# Shaping a minibinder for an HTH-type transcriptional regulator

A tryptophan, accompanied by several phenylalanines, marks the binding site on this HTH-type transcriptional regulator from Bacillales. The site also takes in a short loop and a helix bearing arginines and glutamines.

Target sequence: MSASRDKKQLLEQLNETERQIADRISDNMNTFGVSSTVGRLLGIIYMNREPMTLDDLAEATGMSKTRMSQVMRQMISLNIAEKEHVKGSRKEHYNVENDYVQTFVSLFTTNWREVISKNRQFANKLQREIDEVAAASDGSVEVDQKIAELRKELDEWVAYYNWISRLVEFFESGDIFSAVPIERSDKGEDT

The starting binder has 64 residues in three helices: SRRLIILLELLFKGFQVMVAKKQVEVDPDDEEAREQYQKLADDFIDFARENGFDDEAEAVEAER

In silico complex, binder last:
């Protein structure tokens, strides 16, 4: 057997492993709520290591350039892809975060901030409405009991979103990685 | 605890719905994205109703 044949076989095995990594990334991203095509493009661009044009994406997927443009617009709006300037090219290039853990963090924090903000505004509105009824109350036991019940329900609802807000801050600050470190061979170090 | 597990699952399913909805809002004509959103919204609504989060289920139902 020639040495070049052995190297070719090893490189083919590594290429297959790389493809399996991309497929797993794609599958995992589907569990975060994105469509199958978005998940597939995330895996492809992530494993490419370099920014890709719409022509590159169309060739990699076997889909039209128009479909790739459509999906890339969706991915940019989700904050999971960016347009990237490539010196000496007039074509649009696209890239994704090179750390897929940060992709999850970005999706999680961005989406939950919107929900937290909306729910806090609504809770403030409901609190003011309850306070207005309480101020107008003539001391009826039935009314006062209902007010107490609604305040308790509102407090529990607010406590849930305050807890999520602290979780979002824990991810954003990076404090989660001190508590749950991502150990890598050059950092996880033998110590 | 069972309550903490329910809250974490509700949070994750809600996250899935939010991501899918945003994809549809960008391009309402993407049938694949719309099918994913409808599937995840159904899953959230069923889970939320089973576990006493009827207001959250109704909010998702009203927005879909």
């Amino acid at each position: 057997m020639s040495a070049s044949r052995d190297k070719k076989q090893l490189l083919e095995q590594l290429n297959e492993t790389e493809r399996q990594i991309a497929d797993r990334i794609s599958d995992n991203m589907n569990t975060f709520g994105v469509s199958s095509t978005v998940g597939r493009l995330l895996g492809i661009i992530y494993m490419n290591r370099e920014p890709m044009t719409l022509d590159d994406l169309a060739e990699a997927t076997g889909m039209s350039k128009t479909r790739m443009s459509q999906v890339m617009r969706q991915m940019i709006s989700l904050n999971i892809a960016e347009k990237e300037h490539v010196k000496g090219s007039r074509k649009e290039h696209y890239n994704v975060e090179n750390d897929y853990v940060q992709t999850f963090v970005s999706l999680f924090t961005t989406n939950w901030r919107e929900v937290i903000s909306k729910n806090r505004q609504f809770a403030n509105k409901l609190q003011r409405e309850i306070d207005e009824v309480a101020a107008a109350s003539d001391g009826s036991v039935e009314v006062d009991q209902k007010i107490a019940e609604l305040r308790k329900e509102l407090d529990e609802w607010v406590a849930y979103y305050n807890w999520i807000s602290r979780l979002v801050e824990f991810f954003e600050s990076g404090d989660i990685f001190s508590a749950v470190p991502i150990e890598r061979s050059d950092k996880g170090e033998d110590t | 605890s069972r309550r903490l597990i329910i809250l974490l699952e509700l949070l994750f399913k809600g996250f899935q719905v939010m991501v899918a909805k945003k994809q549809v809002e960008v391009d309402p004509d993407d049938e694949e994205a719309r099918e994913q959103y409808q599937k995840l919204a159904d899953d959230f609504i069923d889970f939320a109703r089973e576990n006493g989060f009827d207001d959250e289920a109704e909010a998702v139902e009203a927005e879909r």

All structures and outcomes here are computed predictions, and none has been tested in the laboratory. Each mutant is made by changing binder residues in the best design so far, and is compared with that design.

## 1. What do Leu7 to Ile and Phe15 to Tyr do?

They bring a large predicted loss and are dropped. In the binder's first helix, Leu7 rests on target Tyr160, while Phe15 sits among target Phe32, Phe104, Leu107, Phe108 and Trp112. A hydroxyl may be costly in that oily pocket, but the mutant cannot be placed reliably, and neither mutation can be singled out.

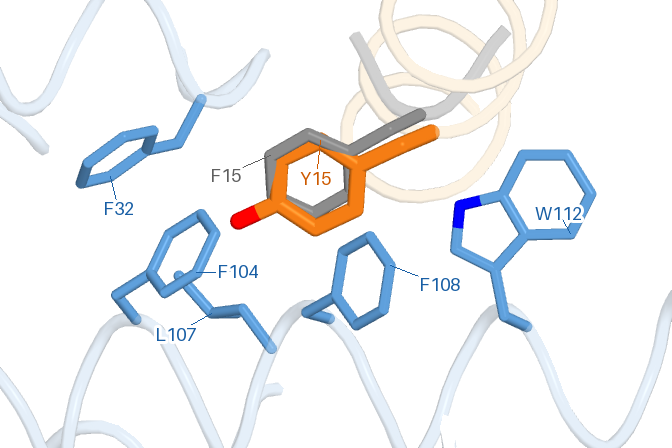
Phe15 to Tyr, with the old side chain gray, the new one orange, and target Phe32, Phe104, Leu107, Phe108 and Trp112 blue. In every panel, a dashed line is a polar contact in that particular model; the description keeps to bonds found in a majority of the models.

## 2. How do Leu11 to Met and Gln36 to Phe fare?

Predicted affinity is about the same, so the starting design stays. Binder Met11 keeps target Phe108 and Trp112 but loses Ile164. In the second helix, Phe36 trades a hydrogen bond to the target's Val34 backbone for packing along that loop. Gains and losses may cancel.

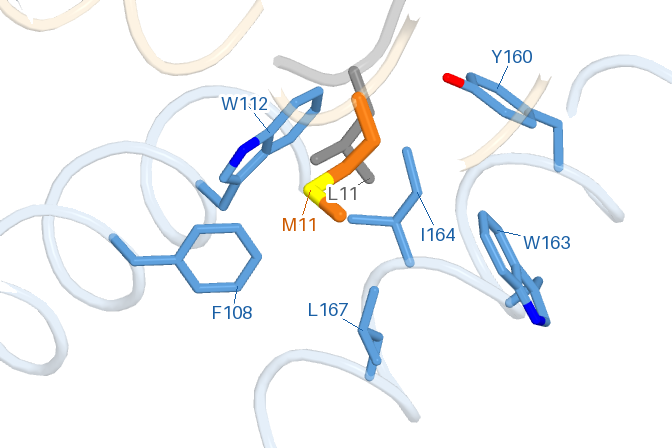
Leu11 to Met beside target Phe108, Trp112 and Ile164.

## 3. What follows from Ala20 to Met and Glu32 to Ile?

The mutant is predicted to bind far worse and is discarded. Binder Glu32 had a salt bridge to target Arg67 and hydrogen bonds to Thr37, which an isoleucine side chain cannot make. Binder Ala20 grazed target Gly33, where methionine may lack room. Without a dependable pose, both explanations are tentative.

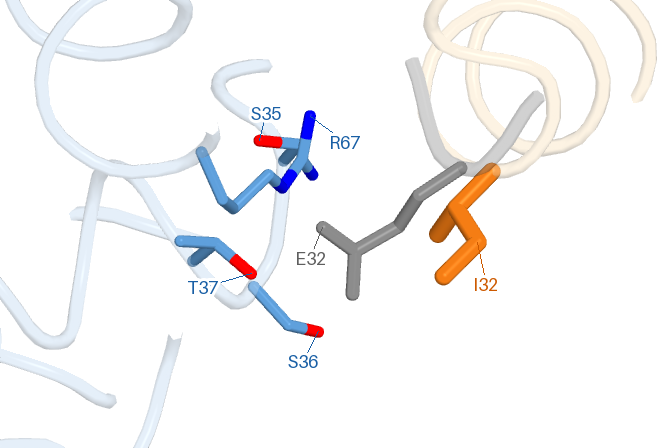
Glu32 to Ile, overlaid on the earlier design's pose, with target Ser35, Ser36, Thr37 and Arg67.

## 4. What does Asp55 to Met do?

Predicted affinity is higher, and this becomes the best design so far. Asp55, in the binder's third helix, had no stable partner, whereas methionine lies against target Trp157. A flexible nonpolar chain probably suits that indole ring better than a carboxylate does.

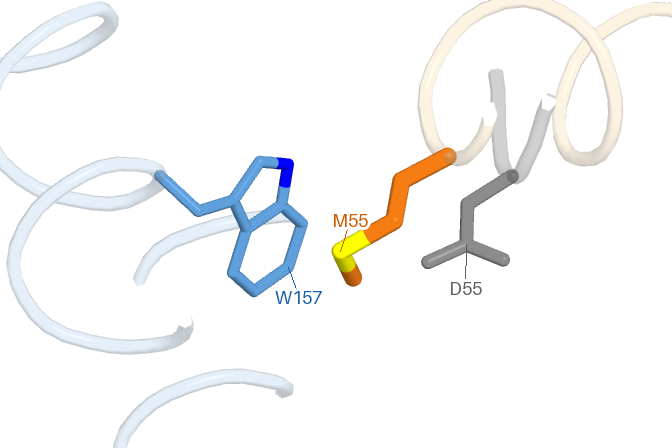
Asp55 to Met beside target Trp157.

## 5. What about Phe12 to His and Leu40 to Lys?

The modelled interaction gets weaker, and neither is kept. Binder position 12 swaps packing on target Thr31 for a hydrogen bond to its backbone. Binder Lys40 only brushes target Asn30 and Gly33, where leucine had packed on Gly33. The polar replacements may not repay the lost packing.

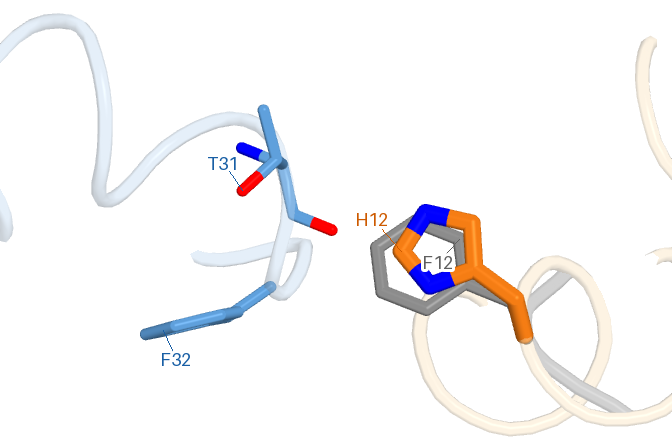
Phe12 to His near target Thr31 and Phe32.

## 6. How do Leu4 to Glu and Leu7 to Glu fare?

Predicted affinity hardly changes, and the pair is not adopted. Binder position 4 loses a marginal contact with target Trp163. Glu7 also leaves that ring but stays against target Tyr160, adding a hydrogen bond involving backbone. These positions probably tolerate charge because they lie at the rim.

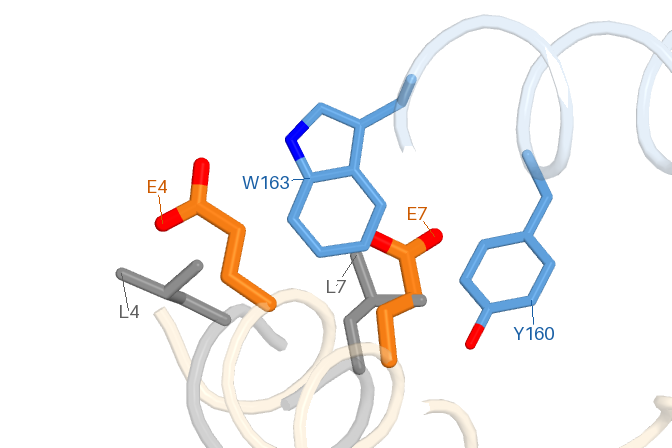
Leu7 to Glu and Leu4 to Glu near target Tyr160 and Trp163.

## 7. What follows from Gln36 to Leu and Glu56 to His?

The modelled interface improves, and both are carried forward. Binder Leu36 gives up the hydrogen bond to target Val34 and lies along Gly33, Val34 and Ser35. Binder His56 settles against target Trp157, Tyr160 and Tyr161, which glutamate only skimmed. Either packing change could contribute.

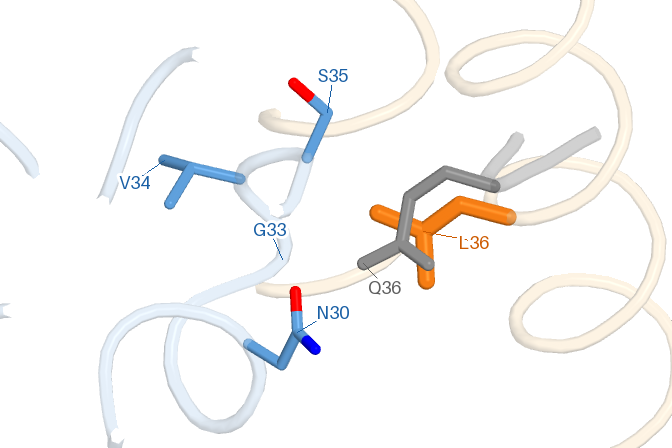
Gln36 to Leu with target Asn30, Gly33, Val34 and Ser35.

## 8. What do Leu11 to Met and Met18 to Ser do?

They give a predicted gain and join the best design so far. Binder Met11 retains target Phe108, Trp112 and Ile164 and exchanges Trp163 for Leu167. Binder Ser18 surrenders packing on target Asn111, Trp112 and Val115, while binder Val19 now reaches Asn111. The smaller residue might let the helix settle differently, but the contacts do not clearly explain the gain.

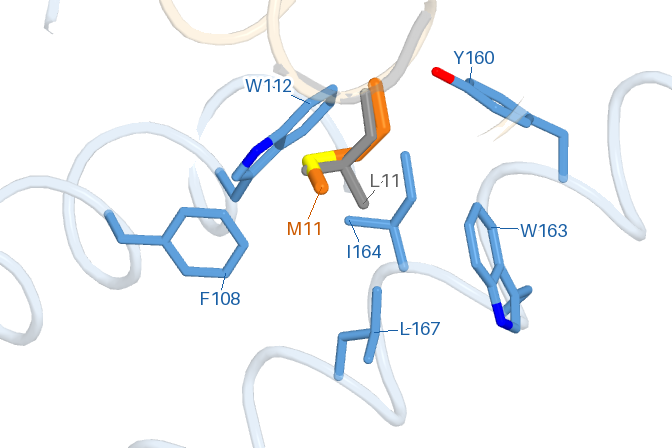
Leu11 to Met among target Phe108, Trp112, Trp163, Ile164 and Leu167.

## 9. What about Gln23 to Val and Val26 to Ala?

Predicted affinity is much lower, so both are dropped. Binder Gln23 hydrogen-bonded to the backbone of target Gly33 and Ser35, whereas valine only touches target Leu78. Binder Ala26 keeps target Gln74 but loses Arg73. Shortening both side chains probably loosens this end of the first helix.

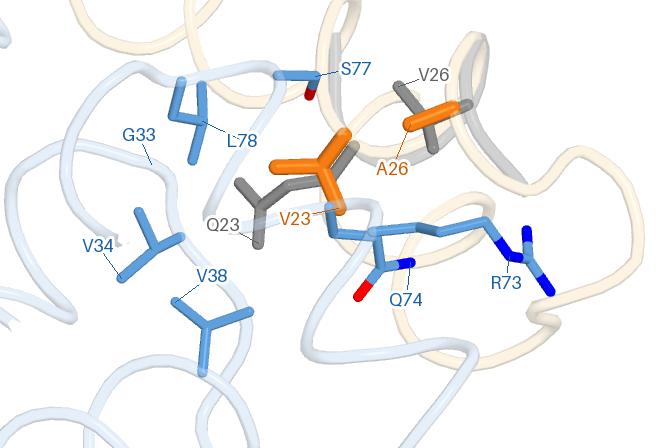
Gln23 to Val and Val26 to Ala with target Gly33, Arg73, Gln74 and Leu78.

## 10. How do Phe15 to Tyr and Asp27 to Lys fare?

The modelled interface deteriorates sharply, and neither is kept. Binder Tyr15 remains in the pocket but loses target Phe104. In the binder's loop, Lys27 still touches target Gln70, but neighbouring Asp30 loses its salt bridge to target Arg67. A buried hydroxyl or a positive charge near the target's arginines could be responsible.

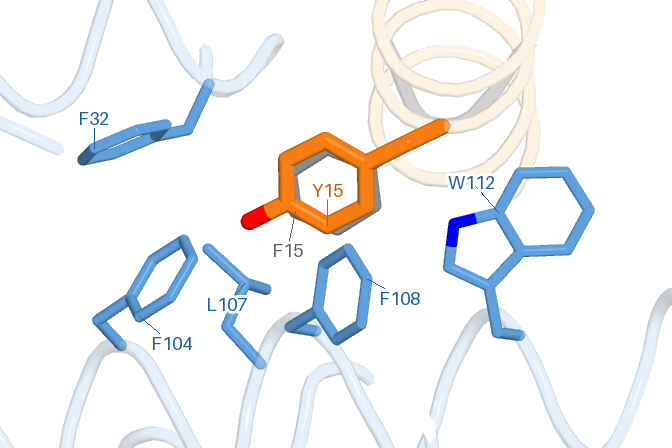
Phe15 to Tyr among target Phe32, Phe104, Leu107, Phe108 and Trp112.

## 11. What follows from Phe15 to Ser and Val19 to Ile?

A large predicted loss rules the pair out. Binder Ser15 retains only target Trp112 from the pocket, while Ile19 keeps the same partners as valine. The emptied pocket is the likelier cause, though the mutations are not separated.

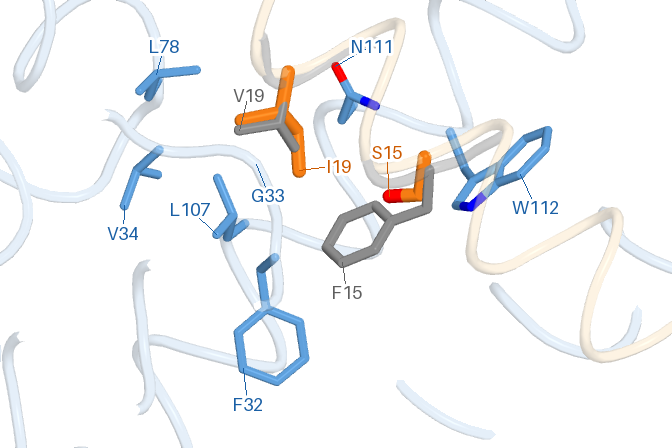
Val19 to Ile and Phe15 to Ser with target Phe32, Val34, Leu78, Leu107 and Trp112.

## 12. What does Leu36 to Gln do?

This reversal is predicted to bind worse, so leucine stays. Glutamine regains its hydrogen bond to the target's Val34 backbone but forfeits packing on Gly33 and Val34. The single mutation isolates a benefit of leucine, perhaps because an amide must shed water to make its bond.

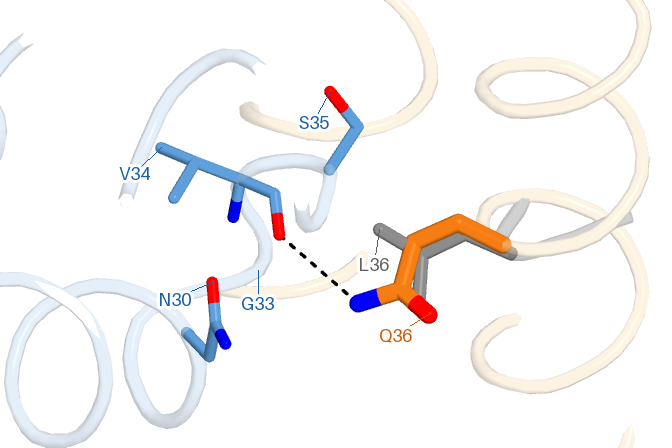
Leu36 to Gln beside target Asn30, Gly33, Val34 and Ser35.

## 13. What about Lys22 to Leu and Leu36 to Glu?

The modelled interaction gets much weaker, and both are discarded. Binder Lys22 lay against target Ser77 and Leu78 and formed a salt bridge with Glu114. Leucine cannot pair with that charge, and binder Glu36 would put a carboxylate where leucine met the target's loop. No reliable pose emerges to confirm either explanation.

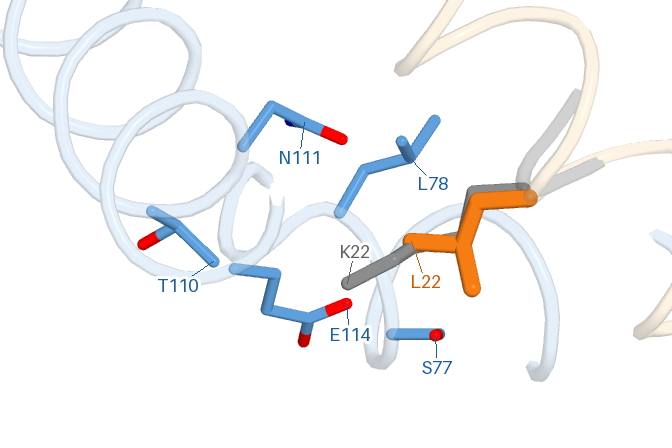
Lys22 to Leu, overlaid on the earlier design's pose, with target Ser77, Leu78 and Glu114.

## 14. What do Ser18 to Met and Met55 to Asp do?

Predicted affinity is lower, and neither reversal is kept. Binder Met18 recovers its packing on target Asn111, Trp112 and Val115. Binder Asp55 loses target Trp157 and sits near the negative Glu153, suggesting repulsion. This agrees with mutant 4 but leaves the role of position 18 unresolved.

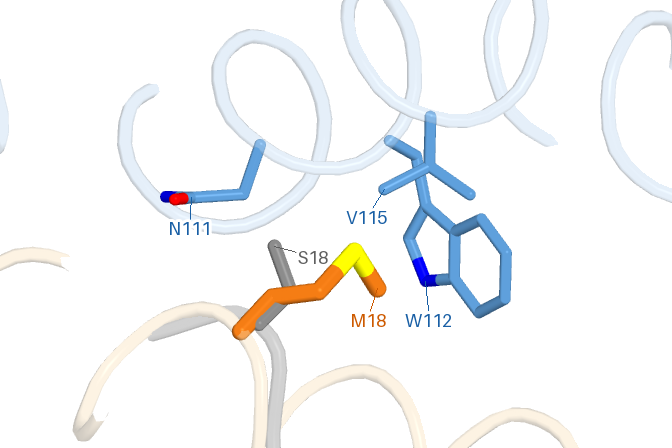
Ser18 to Met beside target Asn111, Trp112 and Val115.

## 15. How do Leu7 to Gln and Ser18 to Ala fare?

The mutant is predicted to bind about equally well, so the best design so far stands. Binder Gln7 only grazes target Trp163, where leucine packed. Ala18, like serine, makes scant contact with target Asn111 and Val115. Neither the leucine nor the hydroxyl appears essential.

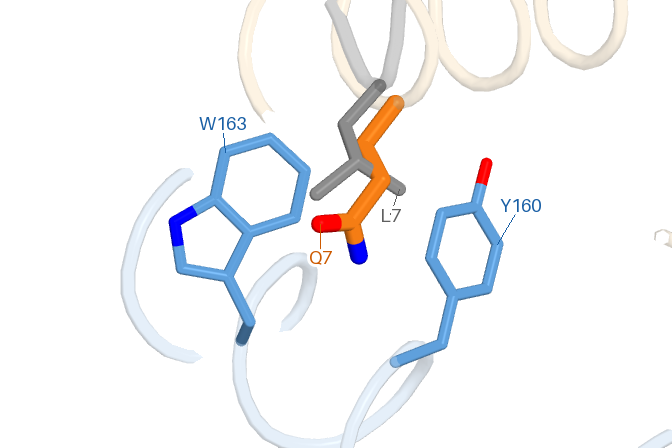
Leu7 to Gln near target Tyr160 and Trp163.

## 16. What follows from Ala20 to Leu and Asp30 to Asn?

The predicted loss is large, and both are dropped. Binder Asn30 keeps a hydrogen bond to target Gln74 but loses the salt bridge to Arg67, as does binder Glu32. Binder Leu20 now presses on target Gly33. Lost charge pairing, added bulk or both may be to blame.

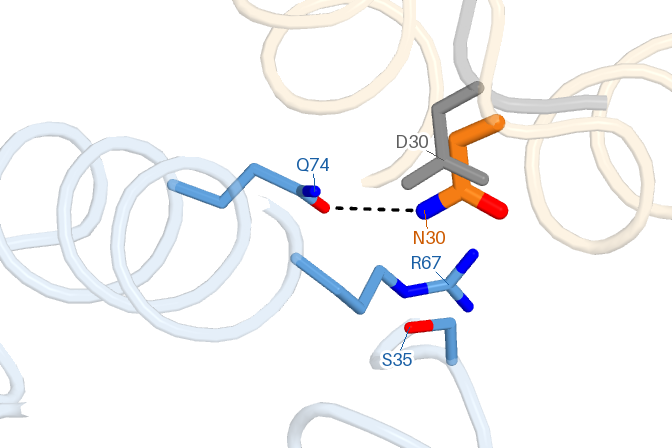
Asp30 to Asn with target Ser35, Arg67 and Gln74.

## 17. What about Leu36 to Phe and Leu40 to Met?

Predicted affinity is far lower, and neither is adopted. Binder Phe36 keeps target Gly33 and Val34 and adds Ser35, while position 40 loses its faint contact with Gly33. Binder Glu32 also lets go of target Ser36. These modest shifts do not readily explain so large a loss, especially as Phe36 is tolerated in mutant 2.

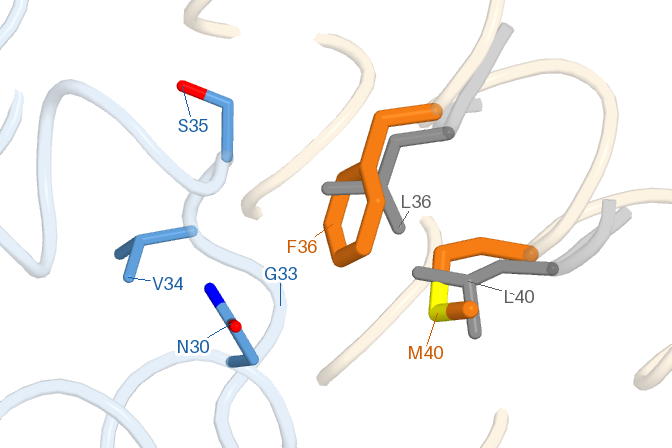
Leu36 to Phe and Leu40 to Met beside target Asn30, Gly33, Val34 and Ser35.

## The resulting design

The overall best is mutant 8, predicted to bind far better than the start. It carries Leu11 to Met, Met18 to Ser, Gln36 to Leu, Asp55 to Met and Glu56 to His.

Final sequence: SRRLIILLELMFKGFQVSVAKKQVEVDPDDEEARELYQKLADDFIDFARENGFDMHAEAVEAER

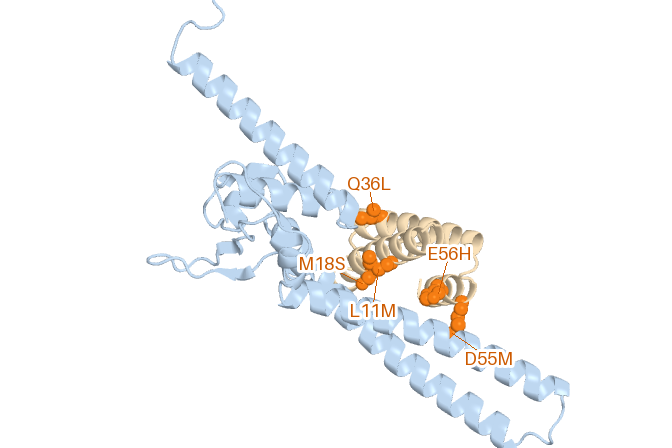
The whole final complex, with the target pale blue, the binder pale orange and side chains that differ from the start as orange spheres.

## What this target wants

The predictions favor a nonpolar core, with binder Phe15 in the aromatic pocket around target Trp112, flanked by Met11 and Val19. Single mutations support Leu36 against the target's loop and Met55 against target Trp157. Binder Met11, His56 and a small residue at 18 have support only from paired mutations.

Around that core, the favored designs keep their polar partners: binder Gln23 for the target's loop backbone, Asp30 and Glu32 for target Arg67, and Lys22 for target Glu114. Binder positions 4 and 7 appear forgiving.

The predictions argue against tyrosine or serine at binder position 15, bulk at 20, replacing Leu40 with lysine or methionine, and removing those polar partners, although each warning rests on mutations made in pairs.